# Side-chain replacements in a minibinder against a PIN domain protein

The target was a PIN domain-containing protein from Cyanophyceae, and the sequence used may represent just one domain of it. The binding site was a largely helical surface, bordered by loops, on which hydrophobic side chains lay among polar groups.

Target sequence: MTKLEMPLYQIVLDTNVLLAGLRSNRGASYKLLTILNNQRWQLNVSTALIFEYEEVLKKEMTQLGLSLDDINTVVSTICAIANCRTIFYLWRPAALDPDDDFLIDLAVECQADFIITYNKRDLRIAETFGIQLVTAKEFLQIVGEIES

Starting minibinder, 63 residues: MKLTKEEFKEKQRRVISEFFKLQYLWVMAEGNSKKSAEVRQALAELTEFADSMAFLDQDKEFQ

Predicted starting complex, target first:
């Protein structure tokens, strides 16, 4: 009952972290996925991000060793955990890769504290909106799940 | 006991898929304290199993 933490972090999960956690059971990405439903943070998604998750997992399913049922389980679970945000506003910061613009738009819309990503260079413009870019390991250290 | 590469991949697929299933069930158990406790216990047991099978100190997730 008294598990409400302050602050409750608003987070966005980059697809590359989801993919990394599904590729290997050795690392912070994997650990994060095993505790993704957690009272210390609120995961946020948009329709565009969910489509990307599904598209990427299907493209990589052989390498990941996942069936279509496994992919449906992953995506459905993320949808159940996350708050789905409607994007009313295109902020049009030019990420180095235009395909990353929807991730920044989502993070701005939900006032994200963190984008959890391995591609900080391409997402650096998010920092101008007060959003911190972190790896899965850095995030878990910040929330006290693993030692610094 | 030594696992083949294929046997290891199969166990890895089963464990992570089960983590997602249990987290889904945890969300669906909102408002049912007994069911929520059962799911949290199952998650704790799965975590202990996974930790006994994995080396967790290396961050070699991808390059």
């Amino acid at each position: 009952m008294t598990k409400l933490e302050m602050p409750l972090y608003q987070i966005v999960l980059d697809t590359n972290v989801l993919l990394a956690g599904l590729r290997s059971n050795r690392g912070a990405s994997y650990k994060l996925l095993t505790i993704l439903n957690n009272q210390r943070w609120q995961l946020n998604v948009s329709t565009a991000l969910i489509f990307e998750y599904e598209e990427v997992l299907k493209k990589e399913m052989t390498q990941l060793g996942l069936s279509l049922d496994d992919i449906n389980t992953v995506v459905s679970t993320i949808c159940a955990i996350a708050n789905c945000r409607t994007i009313f506003y295109l902020w049009r910061p030019a990420a180095l890769d235009p395909d990353d613009d929807f991730l920044i738009d989502l993070a701005v819309e939900c006032q994200a504290d963190f984008i959890i990503t391995y591609n900080k260079r391409d997402l650096r413009i998010a920092e101008t909106f007060g959003i911190q870019l972190v790896t899965a390991k850095e995030f878990l250290q910040i929330v006290g799940e693993i030692e610094s | 006991m030594k696992l083949t590469k294929e046997e290891f991949k199969e166990k890895q697929r089963r464990v992570i898929s089960e983590f997602f299933k249990l987290q889904y069930l945890w969300v669906m158990a909102e408002g049912n304290s007994k069911k929520s406790a059962e799911v949290r216990q199952a998650l704790a047991e799965l975590t202990e199993f996974a930790d006994s099978m994995a080396f967790l100190d290396q961050d070699k997730e991808f390059q």

All structures and binding outcomes described here were predicted by computation, not measured.

The starting design met the target through its first helix, from binder Gln12 to Val27. Each mutant was made from, and compared with, the best design so far, called the template.

## The binding face of the first helix

The first mutant combined Q23T and A50I, and it was predicted to bind far more loosely than the template. Binder Gln23 had hydrogen-bonded to the backbone of target Leu33, Leu36 and Asn37, while Ala50, in the binder's second helix, only grazed target Tyr30. The mutant could not be placed reliably on the target. Threonine was probably too short to reach those backbone groups, although a contribution from A50I could not be excluded.

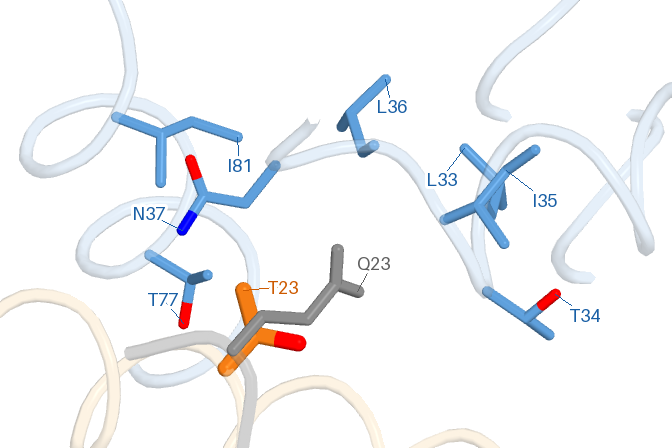
Q23T beside target Leu33, Leu36 and Asn37, with the old side chain in gray, the new one in orange and target residues in blue. The close-ups each come from a single predicted structure, whose polar contacts are dashed; the description keeps to bonds found in a majority of the models.

Modelled in complex with the target, the V27L mutant appeared to be a much weaker binder. Binder Val27 had rested against target Ala80 and Ile81, and with leucine no dependable complex emerged. Both residues are hydrophobic, but leucine is longer and branches farther from the backbone, suggesting that this patch selected for shape as well.

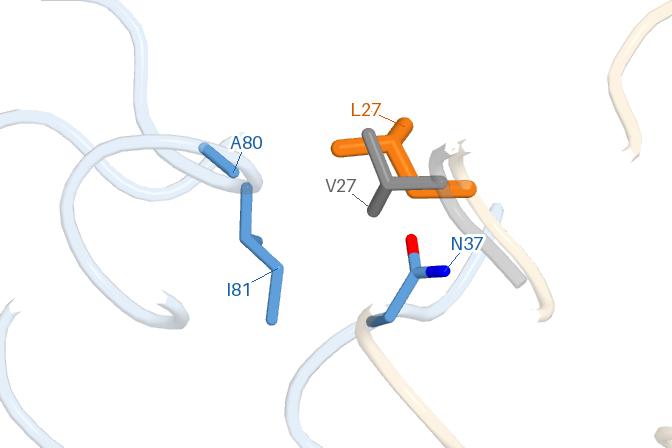
V27L with target Asn37, Ala80 and Ile81.

Compared with the template, the R13Y and F62Y mutant ranked far lower for predicted binding. Binder Arg13 had lain against target Gly65, which tyrosine scarcely reached. Position 62, in the binder's terminal loop, made no stable contact before or after. A rigid ring may have followed the target surface less well than flexible arginine, but binder Ile16 also gained contacts with target Leu33 and Thr34, so the size of the loss was not well explained.

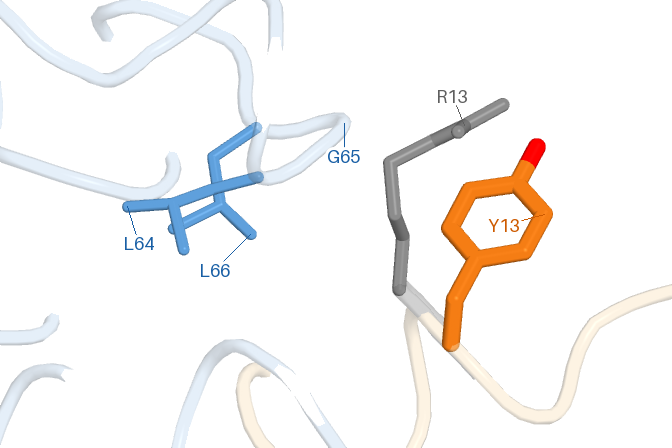
R13Y with target Leu64, Gly65 and Leu66.

The mutant carrying Y24I and F62L was expected to associate much less readily than the template. Binder Tyr24 had covered Ser76, Thr77 and Ala80 on a target helix, whereas binder Phe62 had no lasting partner. No trustworthy binding mode was found. Loss of the broad aromatic surface at position 24 was the likelier cause, though the replacements were not separated.

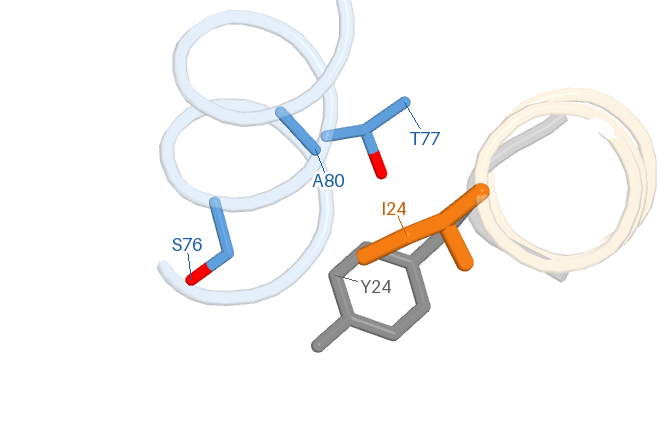
Y24I with target Ser76, Thr77 and Ala80.

Y24Q was evaluated together with L56F, and the result was a looser predicted binder. Binder Gln24 hydrogen-bonded to the side chain and backbone of target Ser76 and still touched Thr77, but no longer covered Ala80. Binder loop position 56 had no steady partner in either form. The new hydrogen bonds apparently did not make up for the packing of the ring.

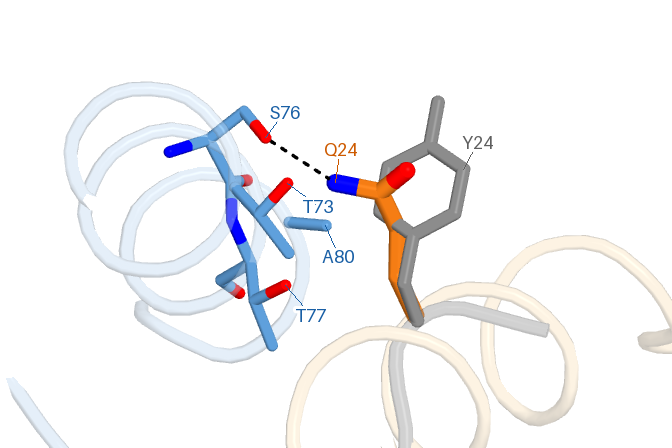
Y24Q with target Thr73, Ser76, Thr77 and Ala80.

The single mutant Q23M seemed, in the modelled complex, a far weaker binder. Its position on the target was uncertain. Methionine has about the reach of glutamine but lacks the amide that had bonded to the backbone of target Leu33, Leu36 and Asn37. With no second replacement involved, the result implied that length alone was insufficient here.

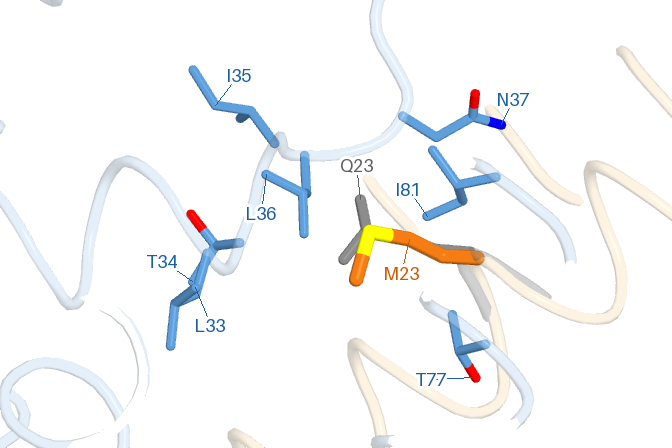
Q23M with the target segment from Leu33 to Asn37.

Set against the template, the Q12R and Q23M mutant ranked far lower in computed binding. Binder Gln12 had touched target Asn25, but the prediction was too uncertain to show what arginine did there. Because Q23M had caused a large loss by itself, this pair revealed little about Q12R.

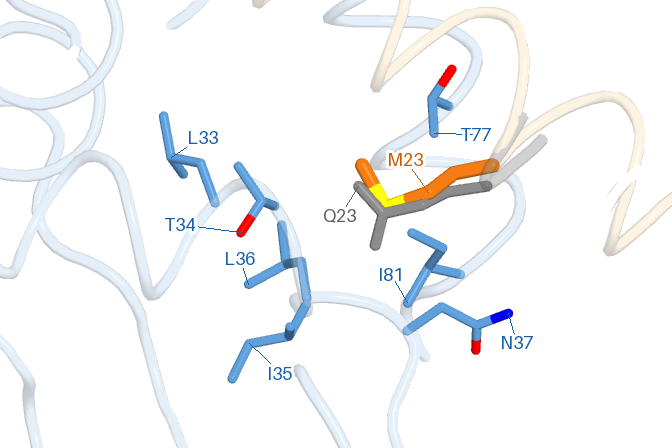
Q23M in the double mutant, with target Leu33, Leu36 and Asn37.

## The terminal loop

With L56H and K60Q, the binder was predicted to associate about as readily as the template. Neither loop position held a steady contact with the target before or after replacement, which probably explained why losing a hydrophobic side chain and a positive charge mattered so little. The starting design remained the template.

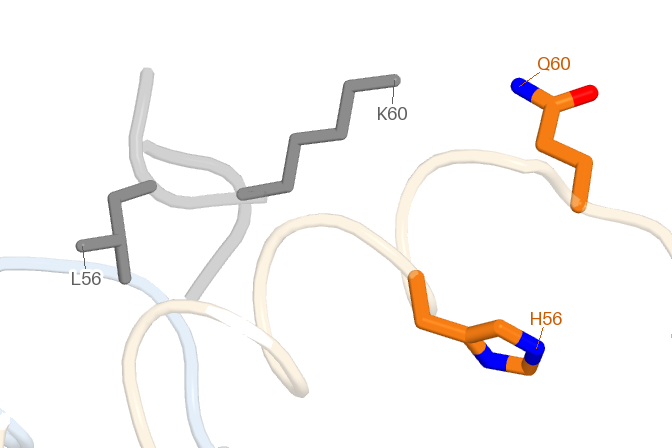
L56H and K60Q, with the old binder laid onto the new pose and no target residue near enough to draw.

## The middle of the first helix

The next mutant paired Q12M with I16W, and its predicted binding was far looser than the template's. Binder Ile16 had fitted against target Leu22 and Tyr30, with binder Gln12 a helical turn away at target Asn25. No reliable arrangement was obtained. Tryptophan may have been too bulky for the hydrophobic site, although loss of the polar group at position 12 could also have contributed.

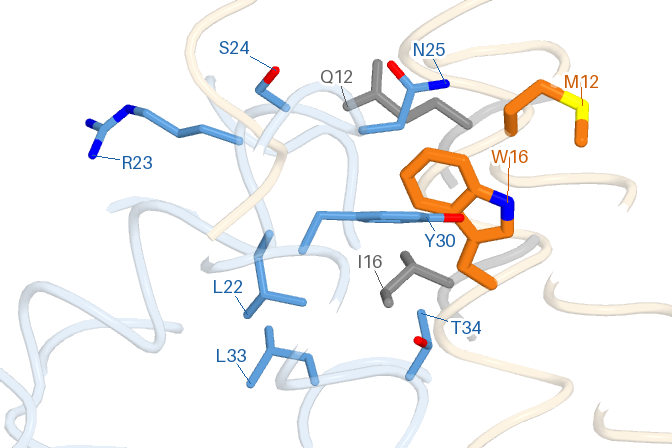
I16W and Q12M laid onto the template's pose, near target Leu22, Asn25 and Tyr30.

When modelled with the target, the I16V and Q23I mutant looked much weaker as a binder. It had no well-defined position on the site. Valine offered less surface to target Leu22 and Tyr30, and isoleucine could not reproduce the side-chain hydrogen bonds of binder Gln23. Either change could have been responsible.

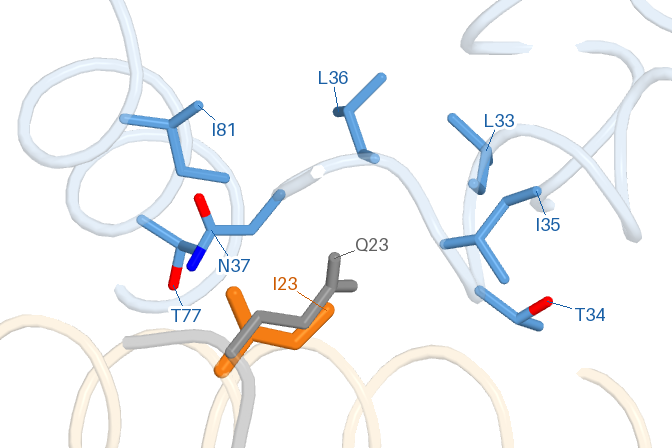
Q23I with target Leu33 to Asn37, Thr77 and Ile81.

Relative to the template, Q23F ranked far lower for predicted binding. Phenylalanine put a large nonpolar ring where glutamine had met the target backbone, and no convincing complex resulted. Together with the threonine, methionine and isoleucine mutants, this suggested that binder position 23 needed both reach and a hydrogen-bonding tip.

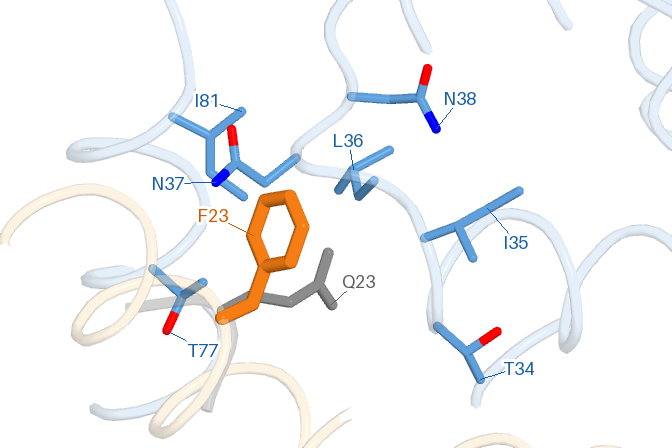
Q23F laid onto the template's pose, near target Thr34 to Asn38.

The Q12S and F19L mutant was computed to associate far less readily than the template. Binder Gln12 had leaned on target Asn25, and binder Phe19 on target Thr34. Both new side chains were smaller and may have left gaps, but the mutant's placement was too doubtful to confirm this.

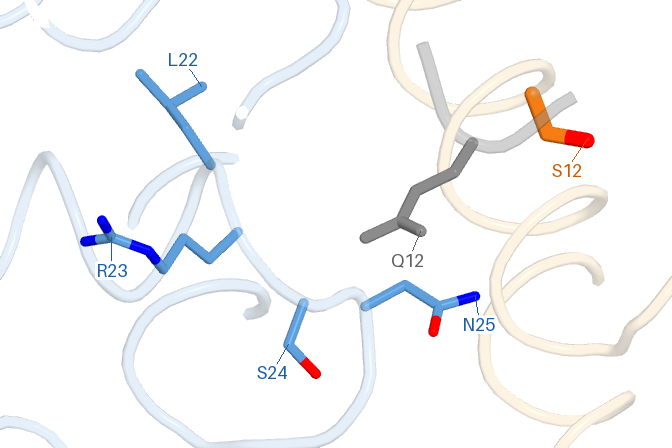
Q12S laid onto the template's pose, near target Leu22 to Asn25.

I16L and S17I were evaluated together, and the resulting binder was predicted to be far tighter than the template. Binder Leu16 kept the contacts with target Leu22 and Tyr30, extended to Leu33 and Thr34, and made a backbone hydrogen bond to Tyr30. At binder position 17, serine's hydrogen bond to target Asp70 gave way to isoleucine packing against Leu66 and Asp70.

The binder also shifted on the site: its Lys9 and Gln12 formed hydrogen bonds with target Ser24, while its Arg13 left target Gly65. Broader hydrophobic burial was a plausible reason for the gain, though neither replacement could be credited alone. This mutant became the template.

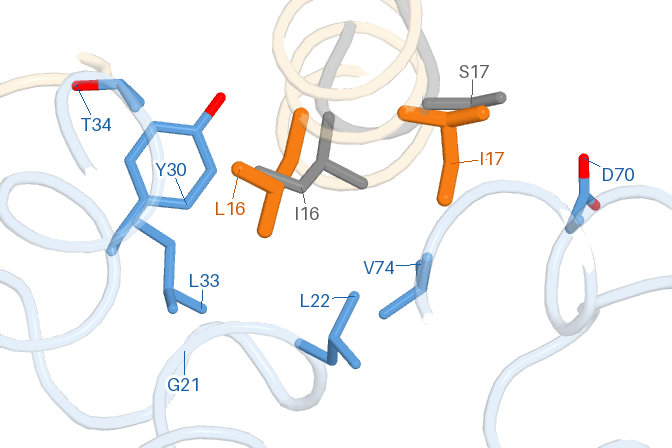
I16L and S17I with target Leu22, Tyr30, Leu33, Thr34 and Asp70.

## The terminal loop and the surface around target Tyr30

In its modelled complex, the Q58P mutant appeared to be a stronger binder than the new template. Like glutamine before it, binder Pro58 lay against target Ala28 and Ile146 and shared a main-chain hydrogen bond with Ala28. The contacts therefore did not explain the gain. Proline restricts backbone rotation and may have steadied the loop in its bound shape. Q58P was carried forward with I16L and S17I.

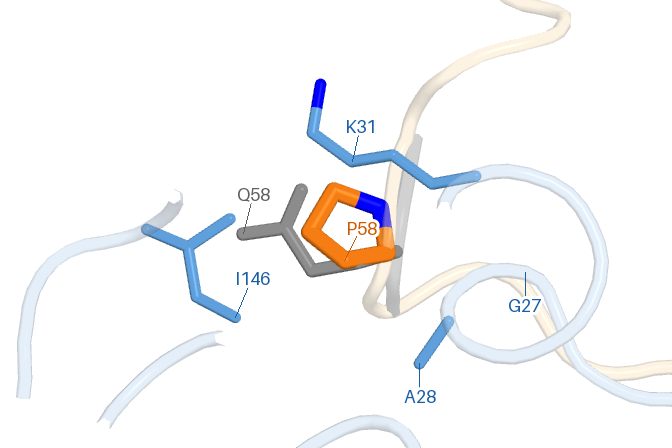
Q58P with target Gly27, Ala28, Lys31 and Ile146.

Against this template, the F55G and E61L mutant ranked lower for predicted binding. Binder Phe55 had packed against target Tyr30, and binder Glu61 had formed a salt bridge with target Arg26. Neither new residue held a stable contact, as might be expected after removing a ring and a negative charge. The backbone hydrogen bonds from binder Lys9 and Leu16 to target Ser24 and Tyr30 also disappeared, suggesting that the loop helped to seat the helix.

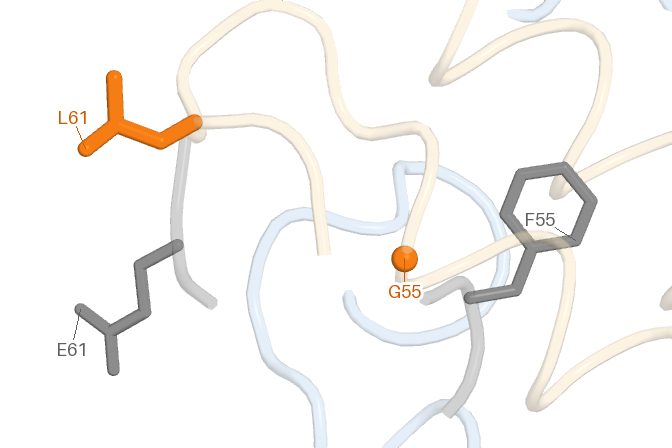
E61L and F55G, with the old binder laid onto the new pose and no target residue near enough to draw.

The mutant bearing L16Y and F55V was expected to associate much less readily than the template. Binder Tyr16 still touched target Leu22 and Tyr30 but lost Leu33 and Thr34, and binder Val55 did not maintain the contact with Tyr30. The binder moved, giving up target Ser24 and regaining the starting design's contacts with Asn25 and Gly65. Tyrosine may have fitted poorly in leucine's place, although the smaller residue at position 55 may have shared the blame.

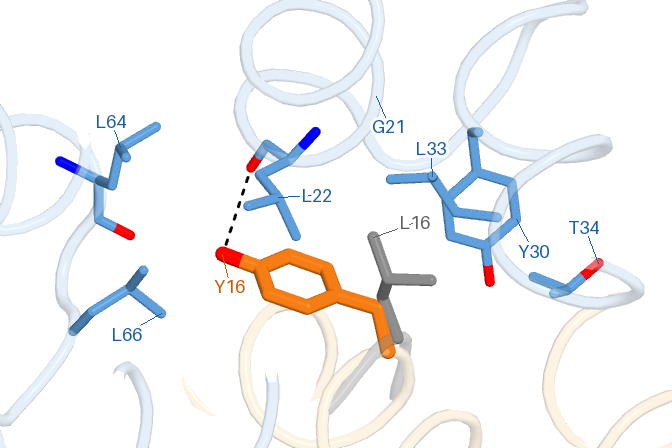
L16Y with target Leu22, Tyr30, Leu33 and Thr34.

W26L was evaluated with P58T, and this binder was predicted to be about as tight as the template. In the first helix, Leu26 only brushed target Asn37, against which tryptophan had packed. Binder Thr58 lost the main-chain hydrogen bond but stayed against target Ala28 and Ile146, and both it and binder Leu56 gained contact with target Lys31. Gains and losses may have balanced. Neither replacement was retained.

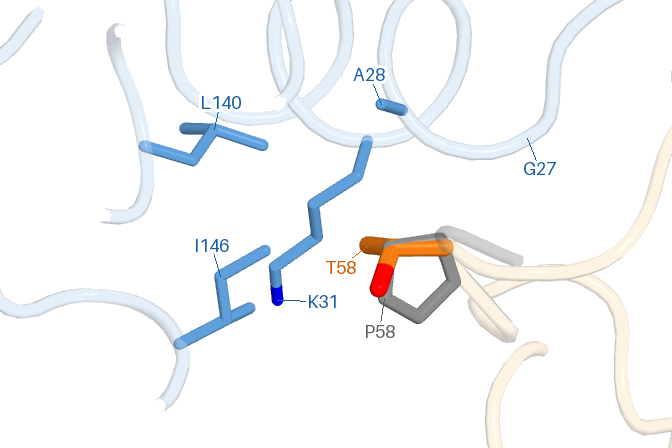
P58T with target Ala28, Lys31 and Ile146.

## The interface as a whole

The best design carried I16L, S17I and Q58P. It ranked far above the starting design for predicted binding, and its interface was modelled with confidence.

Final sequence: MKLTKEEFKEKQRRVLIEFFKLQYLWVMAEGNSKKSAEVRQALAELTEFADSMAFLDPDKEFQ

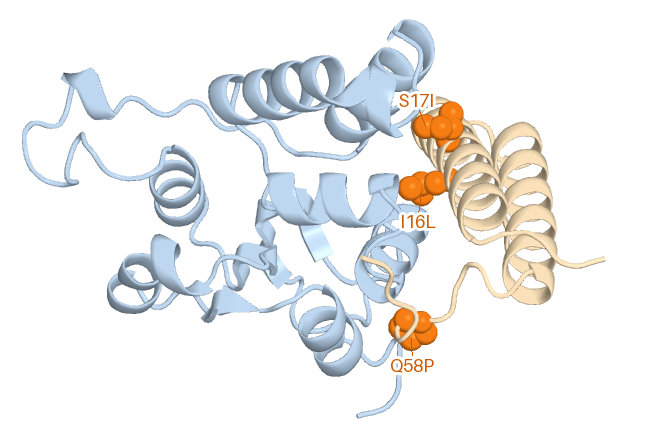
The final complex, with the target in pale blue, the binder in pale orange and the side chains that differ from the start as orange spheres.

The predictions favored a helix with an aliphatic pair at its center: Leu16 against target Leu22, Tyr30, Leu33 and Thr34, and Ile17 against target Leu66 and Asp70. Binder Phe20 lay nearby against target Leu33, Val74, Thr77 and Ile78, but was never varied. Single replacements gave the clearest support to binder Gln23, whose amide reached the target backbone, and to compact Val27. Paired replacements suggested keeping binder Gln12, Arg13 and the aromatic rings of Phe19 and Tyr24, while Trp26 seemed less critical.

In the binder's loop, the predictions favored proline over glutamine at position 58, although threonine was tolerated alongside W26L. They also supported, again from paired replacements, an aromatic residue at 55 for target Tyr30 and an acidic one at 61 for target Arg26.

The changes to avoid, on this computed evidence, were short or nonpolar side chains at binder position 23 and leucine at 27. With less certainty, the same applied to large aromatics at 16, tyrosine at 13, and removal of the rings at 19, 24 and 55.